The target was a KilA-N DNA-binding domain-containing protein from Spiribacter, or possibly one domain of it: MNPPGTALYRHRGVDVATLRQLDQWAAAPKGTAFRAFKRCQAGLVEERDFFVEPIDAPSDAAAAALIERLRADGRLYPSSHVAILLSRAACSRLQVMPGSDGR

The starting binder was a nanobody, numbered here sequentially along its chain: DVQLVESGGGLVQPGGSLRLSCAASESIVRYHQLAWYRQGPGEQRELVAVIFLFDDTEYADSVKGRFTISRDNAKNMVYLLMSNLRPEDTAVYYCNRYRRGPWGQGTQVTVSS

The two are predicted to dock like this:
């Protein structure tokens, strides 16, 4: 089962999704993908499996434009200080699956 | 163009304590995974401790229970508190982003009677 392909974004040559997108895709409560990320983080490699962009201080103009688009598309929780941008492979490893939220 | 600067090493007796410091930019300390590594005489560099995004930590088995990694975002510092030091802890200690190079000069810790 793949994350929705049409909702992926492009960052540093990699197709990426946000934690909120994973929650939305799985119909899971806020925090579900975040907890999965924390659990998996030791096995993920930054700038290969995921990227970190400070929302108020993006690393460059391309990152700033991406953050604006993510915000406009509702892909960031309002409380977030950073965008965690996950590759397709990293999304799969988090195992935030559609219909798995226990409701 | 990002620099991490280690300090706080020195000569200490077995059983002693020492706190290493790593100074970096706010963007590095706050928003990245950070780690301490060490390289003893004639040895390969090894991971000692890591602090992940959102502050979970992991330690090498050889230091677990004796060393503590922490960060202070307000001061842009990463620390390694070393307790109950042993001669085999003698090494140059390096601070860096987790799984990243290049390496700085490090700070020497020597544990000896």
């Amino acid at each position: 089962m793949n994350p929705p392909g049409t909702a992926l974004y492009r960052h540093r040559g990699v197709d990426v999704a946000t934690l909120r997108q994973l929650d939305q895709w799985a119909a899971a409560p806020k925090g579900t993908a975040f907890r999965a990320f924390k659990r998996c983080q030791a096995g993920l490699v930054e700038e290969r499996d995921f990227f970190v962009e400070p929302i108020d201080a993006p690393s460059d103009a391309a990152a700033a434009a991406l953050i604006e688009r993510l915000r406009a598309d509702g892909r960031l929780y309002p409380s977030s200080h950073v965008a965690i941008l996950l590759s397709r492979a990293a999304c799969s490893r988090l195992q935030v699956m559609p219909g798995s939220d226990g409701r | 163009d990002v620099q991490l600067v280690e300090s706080g090493g020195g000569l200490v007796q077995p059983g002693g304590s020492l706190r290493l410091s790593c100074a970096a930019s706010e963007s590095i300390v706050r928003y990245h995974q950070l780690a301490w590594y060490r390289q003893g005489p004639g040895e390969q560099r090894e991971l000692v401790a890591v602090i992940f995004l959102f502050d979970d930590t992991e330690y090498a088995d050889s230091v677990k229970g004796r060393f503590t990694i922490s960060r202070d975002n307000a001061k842009n510092m990463v620390y390694l508190l070393m307790s109950n030091l042993r001669p085999e802890d003698t090494a140059v200690y390096y601070c860096n982003r987790y799984r990243r190079g290049p390496w700085g000069q490090g700070t020497q810790v020597t544990v000896s009677s």

All structures and changes in binding described here were predicted by computation, not measured.

The first variant, D to Q at position 56 in the binder's CDR2, was predicted to improve binding. The aspartate had formed a salt bridge with target K38. Glutamine gave that up, but lay against K38 and hydrogen-bonded to its backbone and to target Q41, while binder R100 gained a hydrogen bond to the backbone of target E46. A longer, neutral side chain that both donates and accepts hydrogen bonds apparently suited this helix better. The variant became the running best.

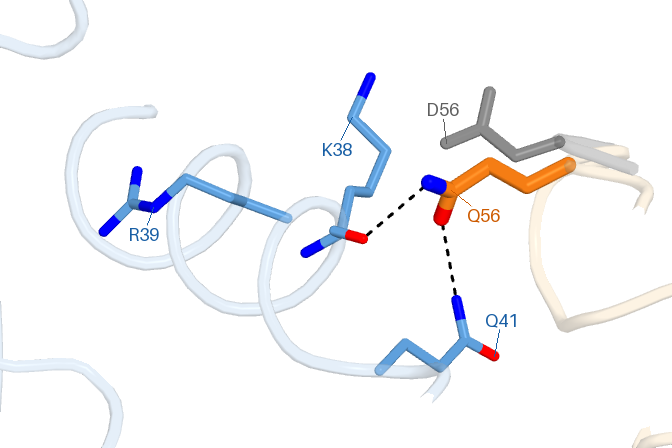
D to Q at binder position 56, with the old side chain in gray, the new one in orange, and target K38, R39 and Q41 in blue. Only one of the repeated predictions is pictured each time, with dashes for its possible hydrogen bonds; the description keeps to bonds found in a majority of the models.

Changing F to K at position 52, also in CDR2, was predicted to impair binding. Like phenylalanine, lysine rested against target Q41 and A42, and it added hydrogen bonds to the backbone of target A42 and L44. Binder H32 and Q33 also gained contacts. However, binder L53 lost its backbone hydrogen bond to Q41, and Q56 lost its hold on K38. Those losses, perhaps with the cost of partly burying a charge, seem to have outweighed the gains.

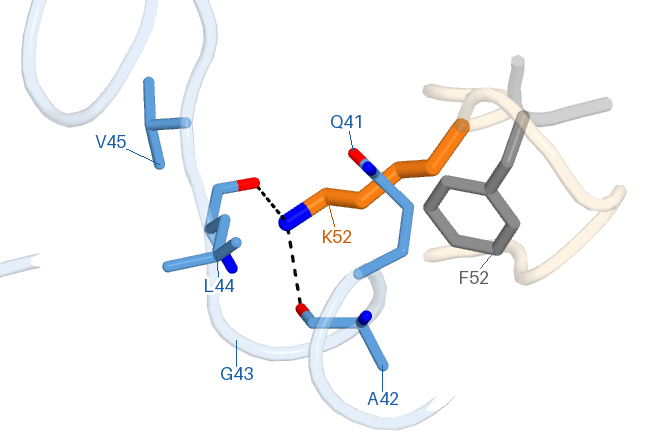
F to K at binder position 52, near target Q41, A42 and L44.

With L to Q at the neighboring position 53, predicted affinity was far lower. Leucine had nestled against target F37, Q41 and F50, its backbone hydrogen-bonded to Q41. The variant could not be placed reliably on the target, so its contacts were unknown. A polar amide was probably a poor partner for the aromatic rings.

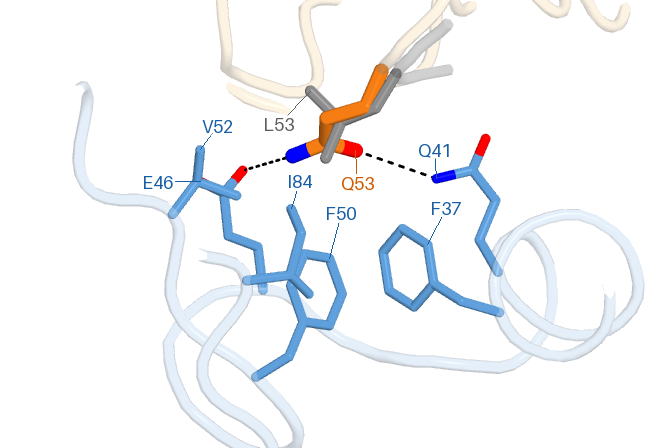
L to Q at binder position 53, near target F37, Q41 and F50.

The mutation of F to Y at position 52 was predicted to be neutral. Tyrosine touched target Q41 and A42 as phenylalanine had, and its hydroxyl found no partner on the target. The running best kept phenylalanine.

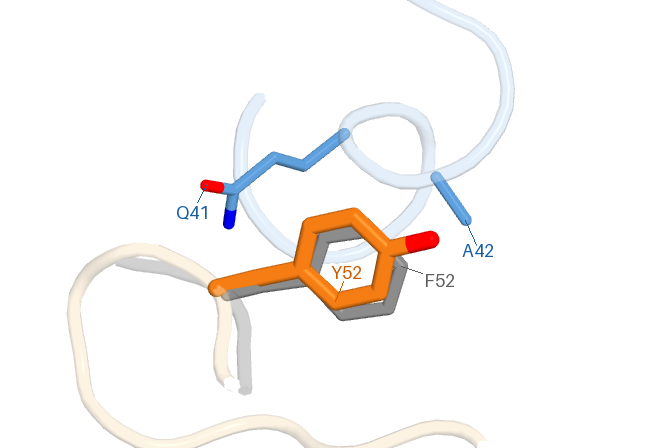
F to Y at binder position 52, beside target Q41 and A42.

A variant with F to L at position 52 came out ahead in the prediction. Leucine met the same target residues, Q41 and A42, so the contacts alone did not explain the gain. A smaller side chain that was still hydrophobic may have fitted more comfortably against the helix. L52 joined Q56 in the running best.

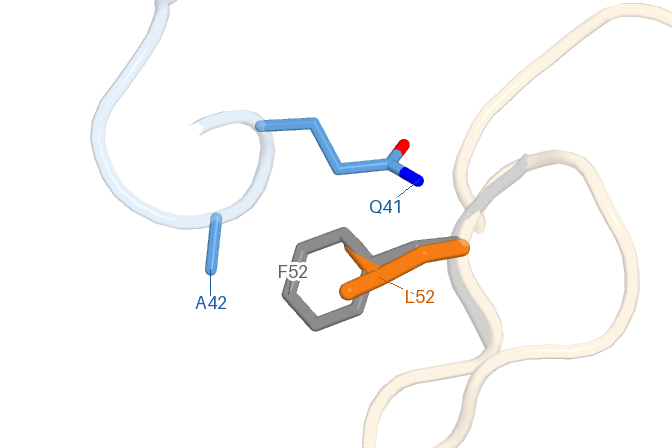
F to L at binder position 52, beside target Q41 and A42.

Replacing R with G at position 100, in CDR3, left predicted affinity about the same. Arginine's salt bridge with target E47 disappeared, and glycine made no lasting contact. Ion pairs exposed to water often contribute little, which may have been the case here. The mutation was not kept.

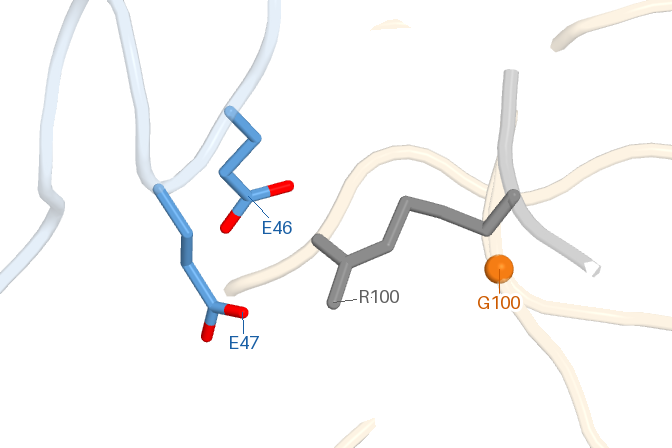
R to G at binder position 100, near target E46 and E47.

The mutation of Q to H at position 56 was predicted to be deleterious. Glutamine had engaged target K38 and Q41, whereas histidine held no stable contact with the target. Its stiffer ring presumably could not put polar atoms where the flexible amide had put them.

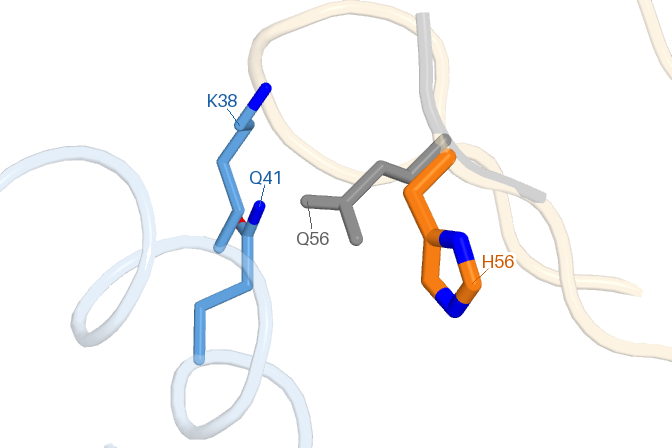
Q to H at binder position 56, near target K38 and Q41.

In CDR1, Y to R at position 31 made no appreciable difference to predicted binding. Tyrosine had leaned on target P54 and V82; arginine kept P54 but exchanged V82 for target S59. Binder R30 gained contact with target P54 and a salt bridge with target D56, and binder Q33 hydrogen-bonded to the backbone of target Q41. Gains and losses appeared to balance, and tyrosine stayed.

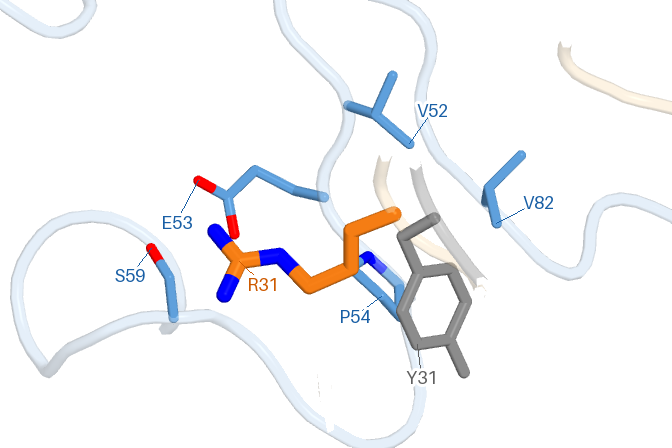
Y to R at binder position 31, near target P54, S59 and V82.

Changing F to W at position 54, in CDR2, was predicted to be neutral. Both rings contacted target F34, F37 and K38 on the helix and V82 and I84 on a strand. This largely hydrophobic patch seemed to have room for a bigger ring without rewarding it, and phenylalanine was retained.

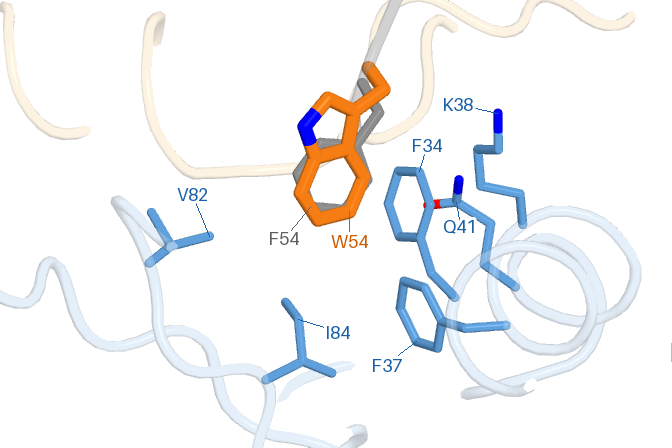
F to W at binder position 54, among target F34, F37, K38, V82 and I84.

The variant with F to L at position 54 fell far behind in the prediction. Leucine still reached target F34 and K38 but lost F37, V82 and I84. New contacts from binder Q33 and L53 did not compensate. Given the tryptophan result, hydrophobicity alone was apparently insufficient: spanning helix and strand seemed to take a broad aromatic ring.

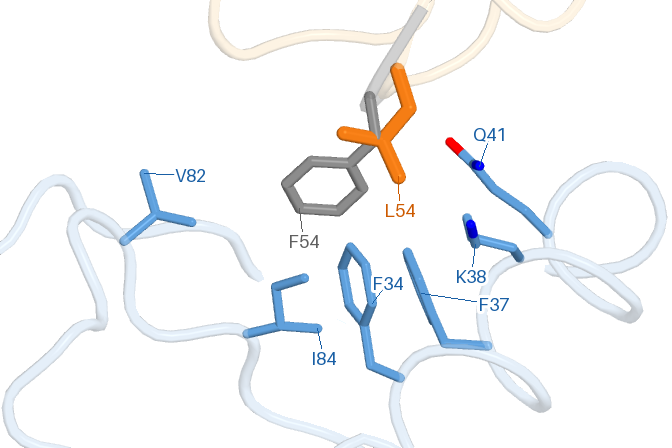
F to L at binder position 54, among target F34, F37, K38, V82 and I84.

The mutation of Q to R at position 33, in CDR1, was predicted to be beneficial. Glutamine had hydrogen-bonded to target Q41. Arginine bonded to the backbone of target Q41 and L44, formed a salt bridge with E46 and lay against F50. Its length and positive, hydrogen-donating tip probably suited the backbone carbonyls and acidic loop at the end of the helix. R33 was carried forward with L52 and Q56.

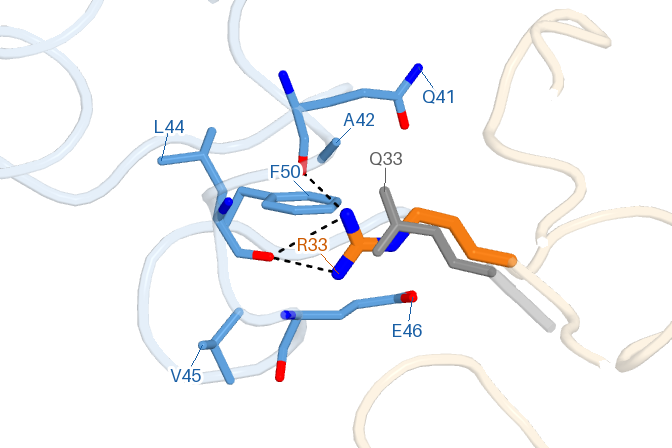
Q to R at binder position 33, near target Q41, L44, E46 and F50.

Substituting L with P at position 53 was predicted to impair binding severely. Leucine's contacts with target F37 and F50 and its backbone hydrogen bond to Q41 gave way to a complex with no dependable arrangement. Proline has less reach, lacks a backbone NH and constrains the loop. Since glutamine had also fared badly, the position seemed to need an extended nonpolar side chain, and perhaps an unconstrained backbone too.

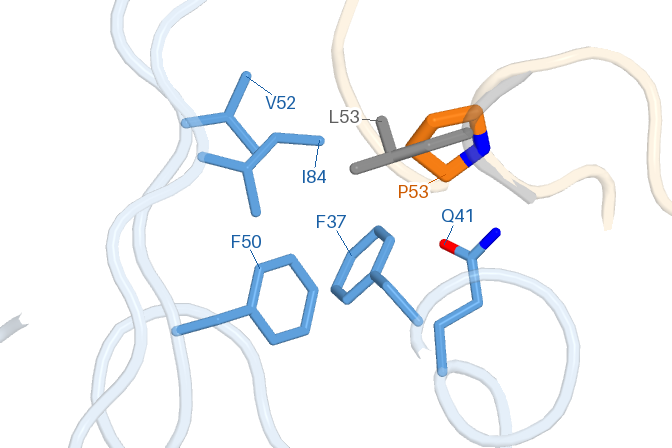
L to P at binder position 53, near target F37, Q41 and F50.

With R to L at position 99, in CDR3, predicted affinity was essentially unchanged. Arginine had hydrogen-bonded to the backbone of target G43, while leucine only grazed target A42, L44 and V45. The bond therefore looked dispensable, though the running best kept arginine.

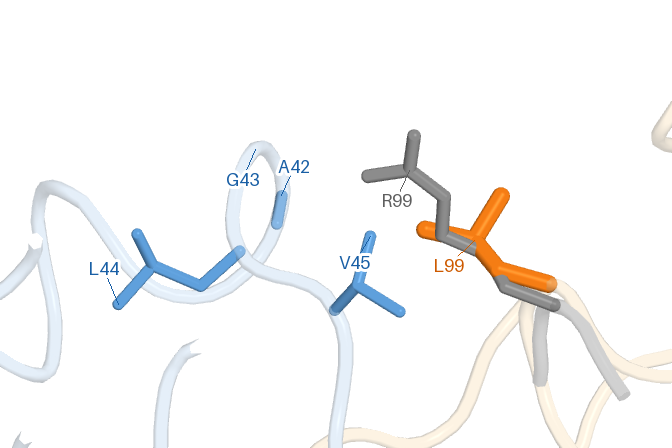
R to L at binder position 99, near target A42, G43, L44 and V45.

The mutation of R to N at position 97, also in CDR3, was predicted to be strongly deleterious. Arginine had formed salt bridges with target E46 and E47, but the short, uncharged asparagine made no persistent contact. The binder shifted: its R30 met target P54, its Y31 left target P54 and V82, and its R33 lost the bond to the backbone of target Q41. Unlike R100, this arginine appeared to anchor the binder's orientation.

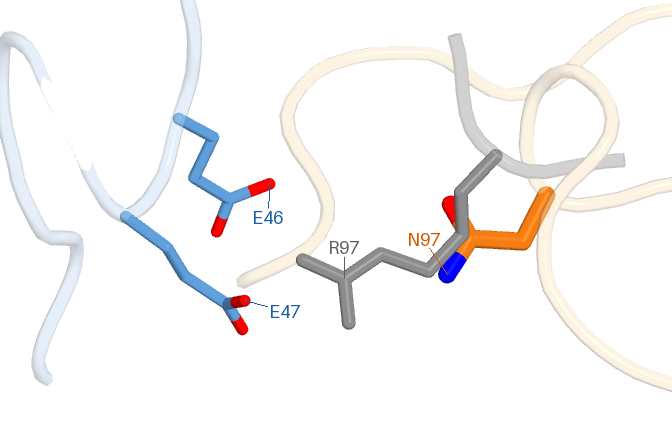
R to N at binder position 97, near target E46 and E47.

A variant with E to I at position 58, in CDR2, came out level in the prediction. Either side chain merely brushed target A42, probably too lightly for its chemistry to matter. Glutamate remained.

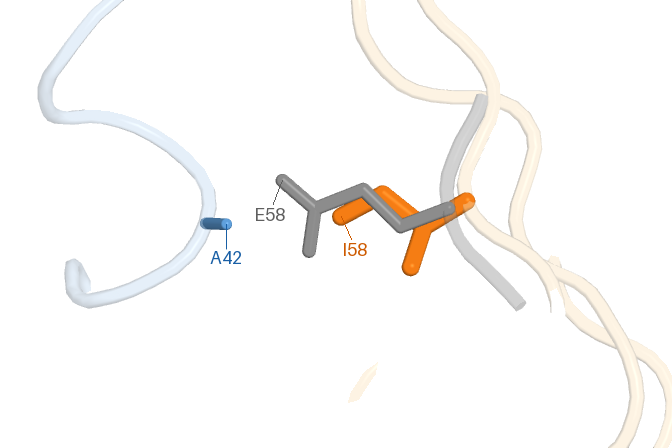
E to I at binder position 58, near target A42.

Changing L to S at position 52 gave a much lower predicted affinity. Leucine had covered target Q41 and A42, and with serine no trustworthy binding mode emerged. Across this position, leucine led, the aromatic rings followed, and lysine and serine trailed, suggesting a need for moderate nonpolar bulk.

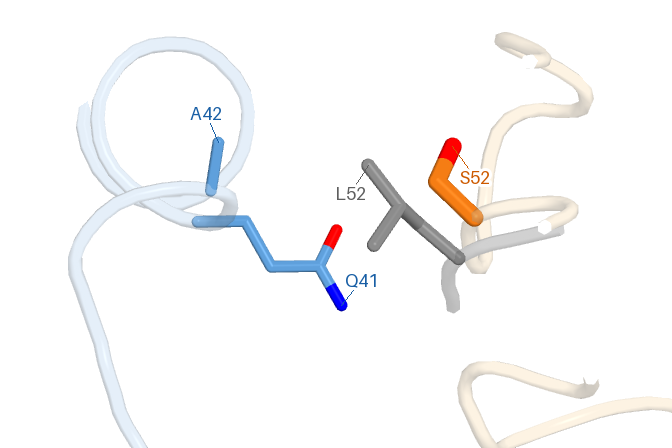
L to S at binder position 52, beside target Q41 and A42.

The best design overall combined Q to R at position 33, F to L at position 52 and D to Q at position 56. It came out far ahead of the starting nanobody in the prediction, with a confidently modelled interface.

Its sequence was: DVQLVESGGGLVQPGGSLRLSCAASESIVRYHRLAWYRQGPGEQRELVAVILLFDQTEYADSVKGRFTISRDNAKNMVYLLMSNLRPEDTAVYYCNRYRRGPWGQGTQVTVSS

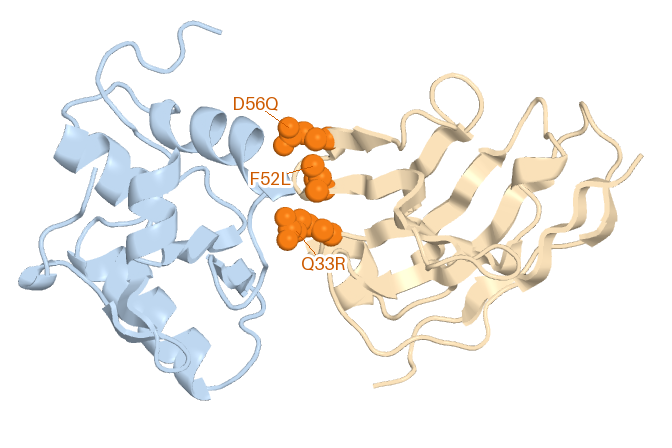
The final complex, with the target in pale blue, the binder in pale orange, and the side chains that differ from the start as orange spheres.

For this target, the predictions favored a hydrophobic core in the binder's CDR2: an aromatic ring at position 54 spanning target F34, F37, V82 and I84, leucine at 53 against target F37 and F50, and leucine at 52 over target Q41 and A42. Around that core they favored glutamine at binder position 56, hydrogen-bonding to target K38 and Q41, and arginines at 33 and 97 facing the acidic loop that holds target E46 and E47. Binder positions 31, 58, 99 and 100 each tolerated the substitution tried, while H32 and Y98 contacted the target but were never varied.

The changes to avoid, by these predictions, were a charged or small polar residue at binder position 52, glutamine or proline at 53, a smaller aliphatic residue at 54, histidine at 56, and loss of the long, positive side chain at 97.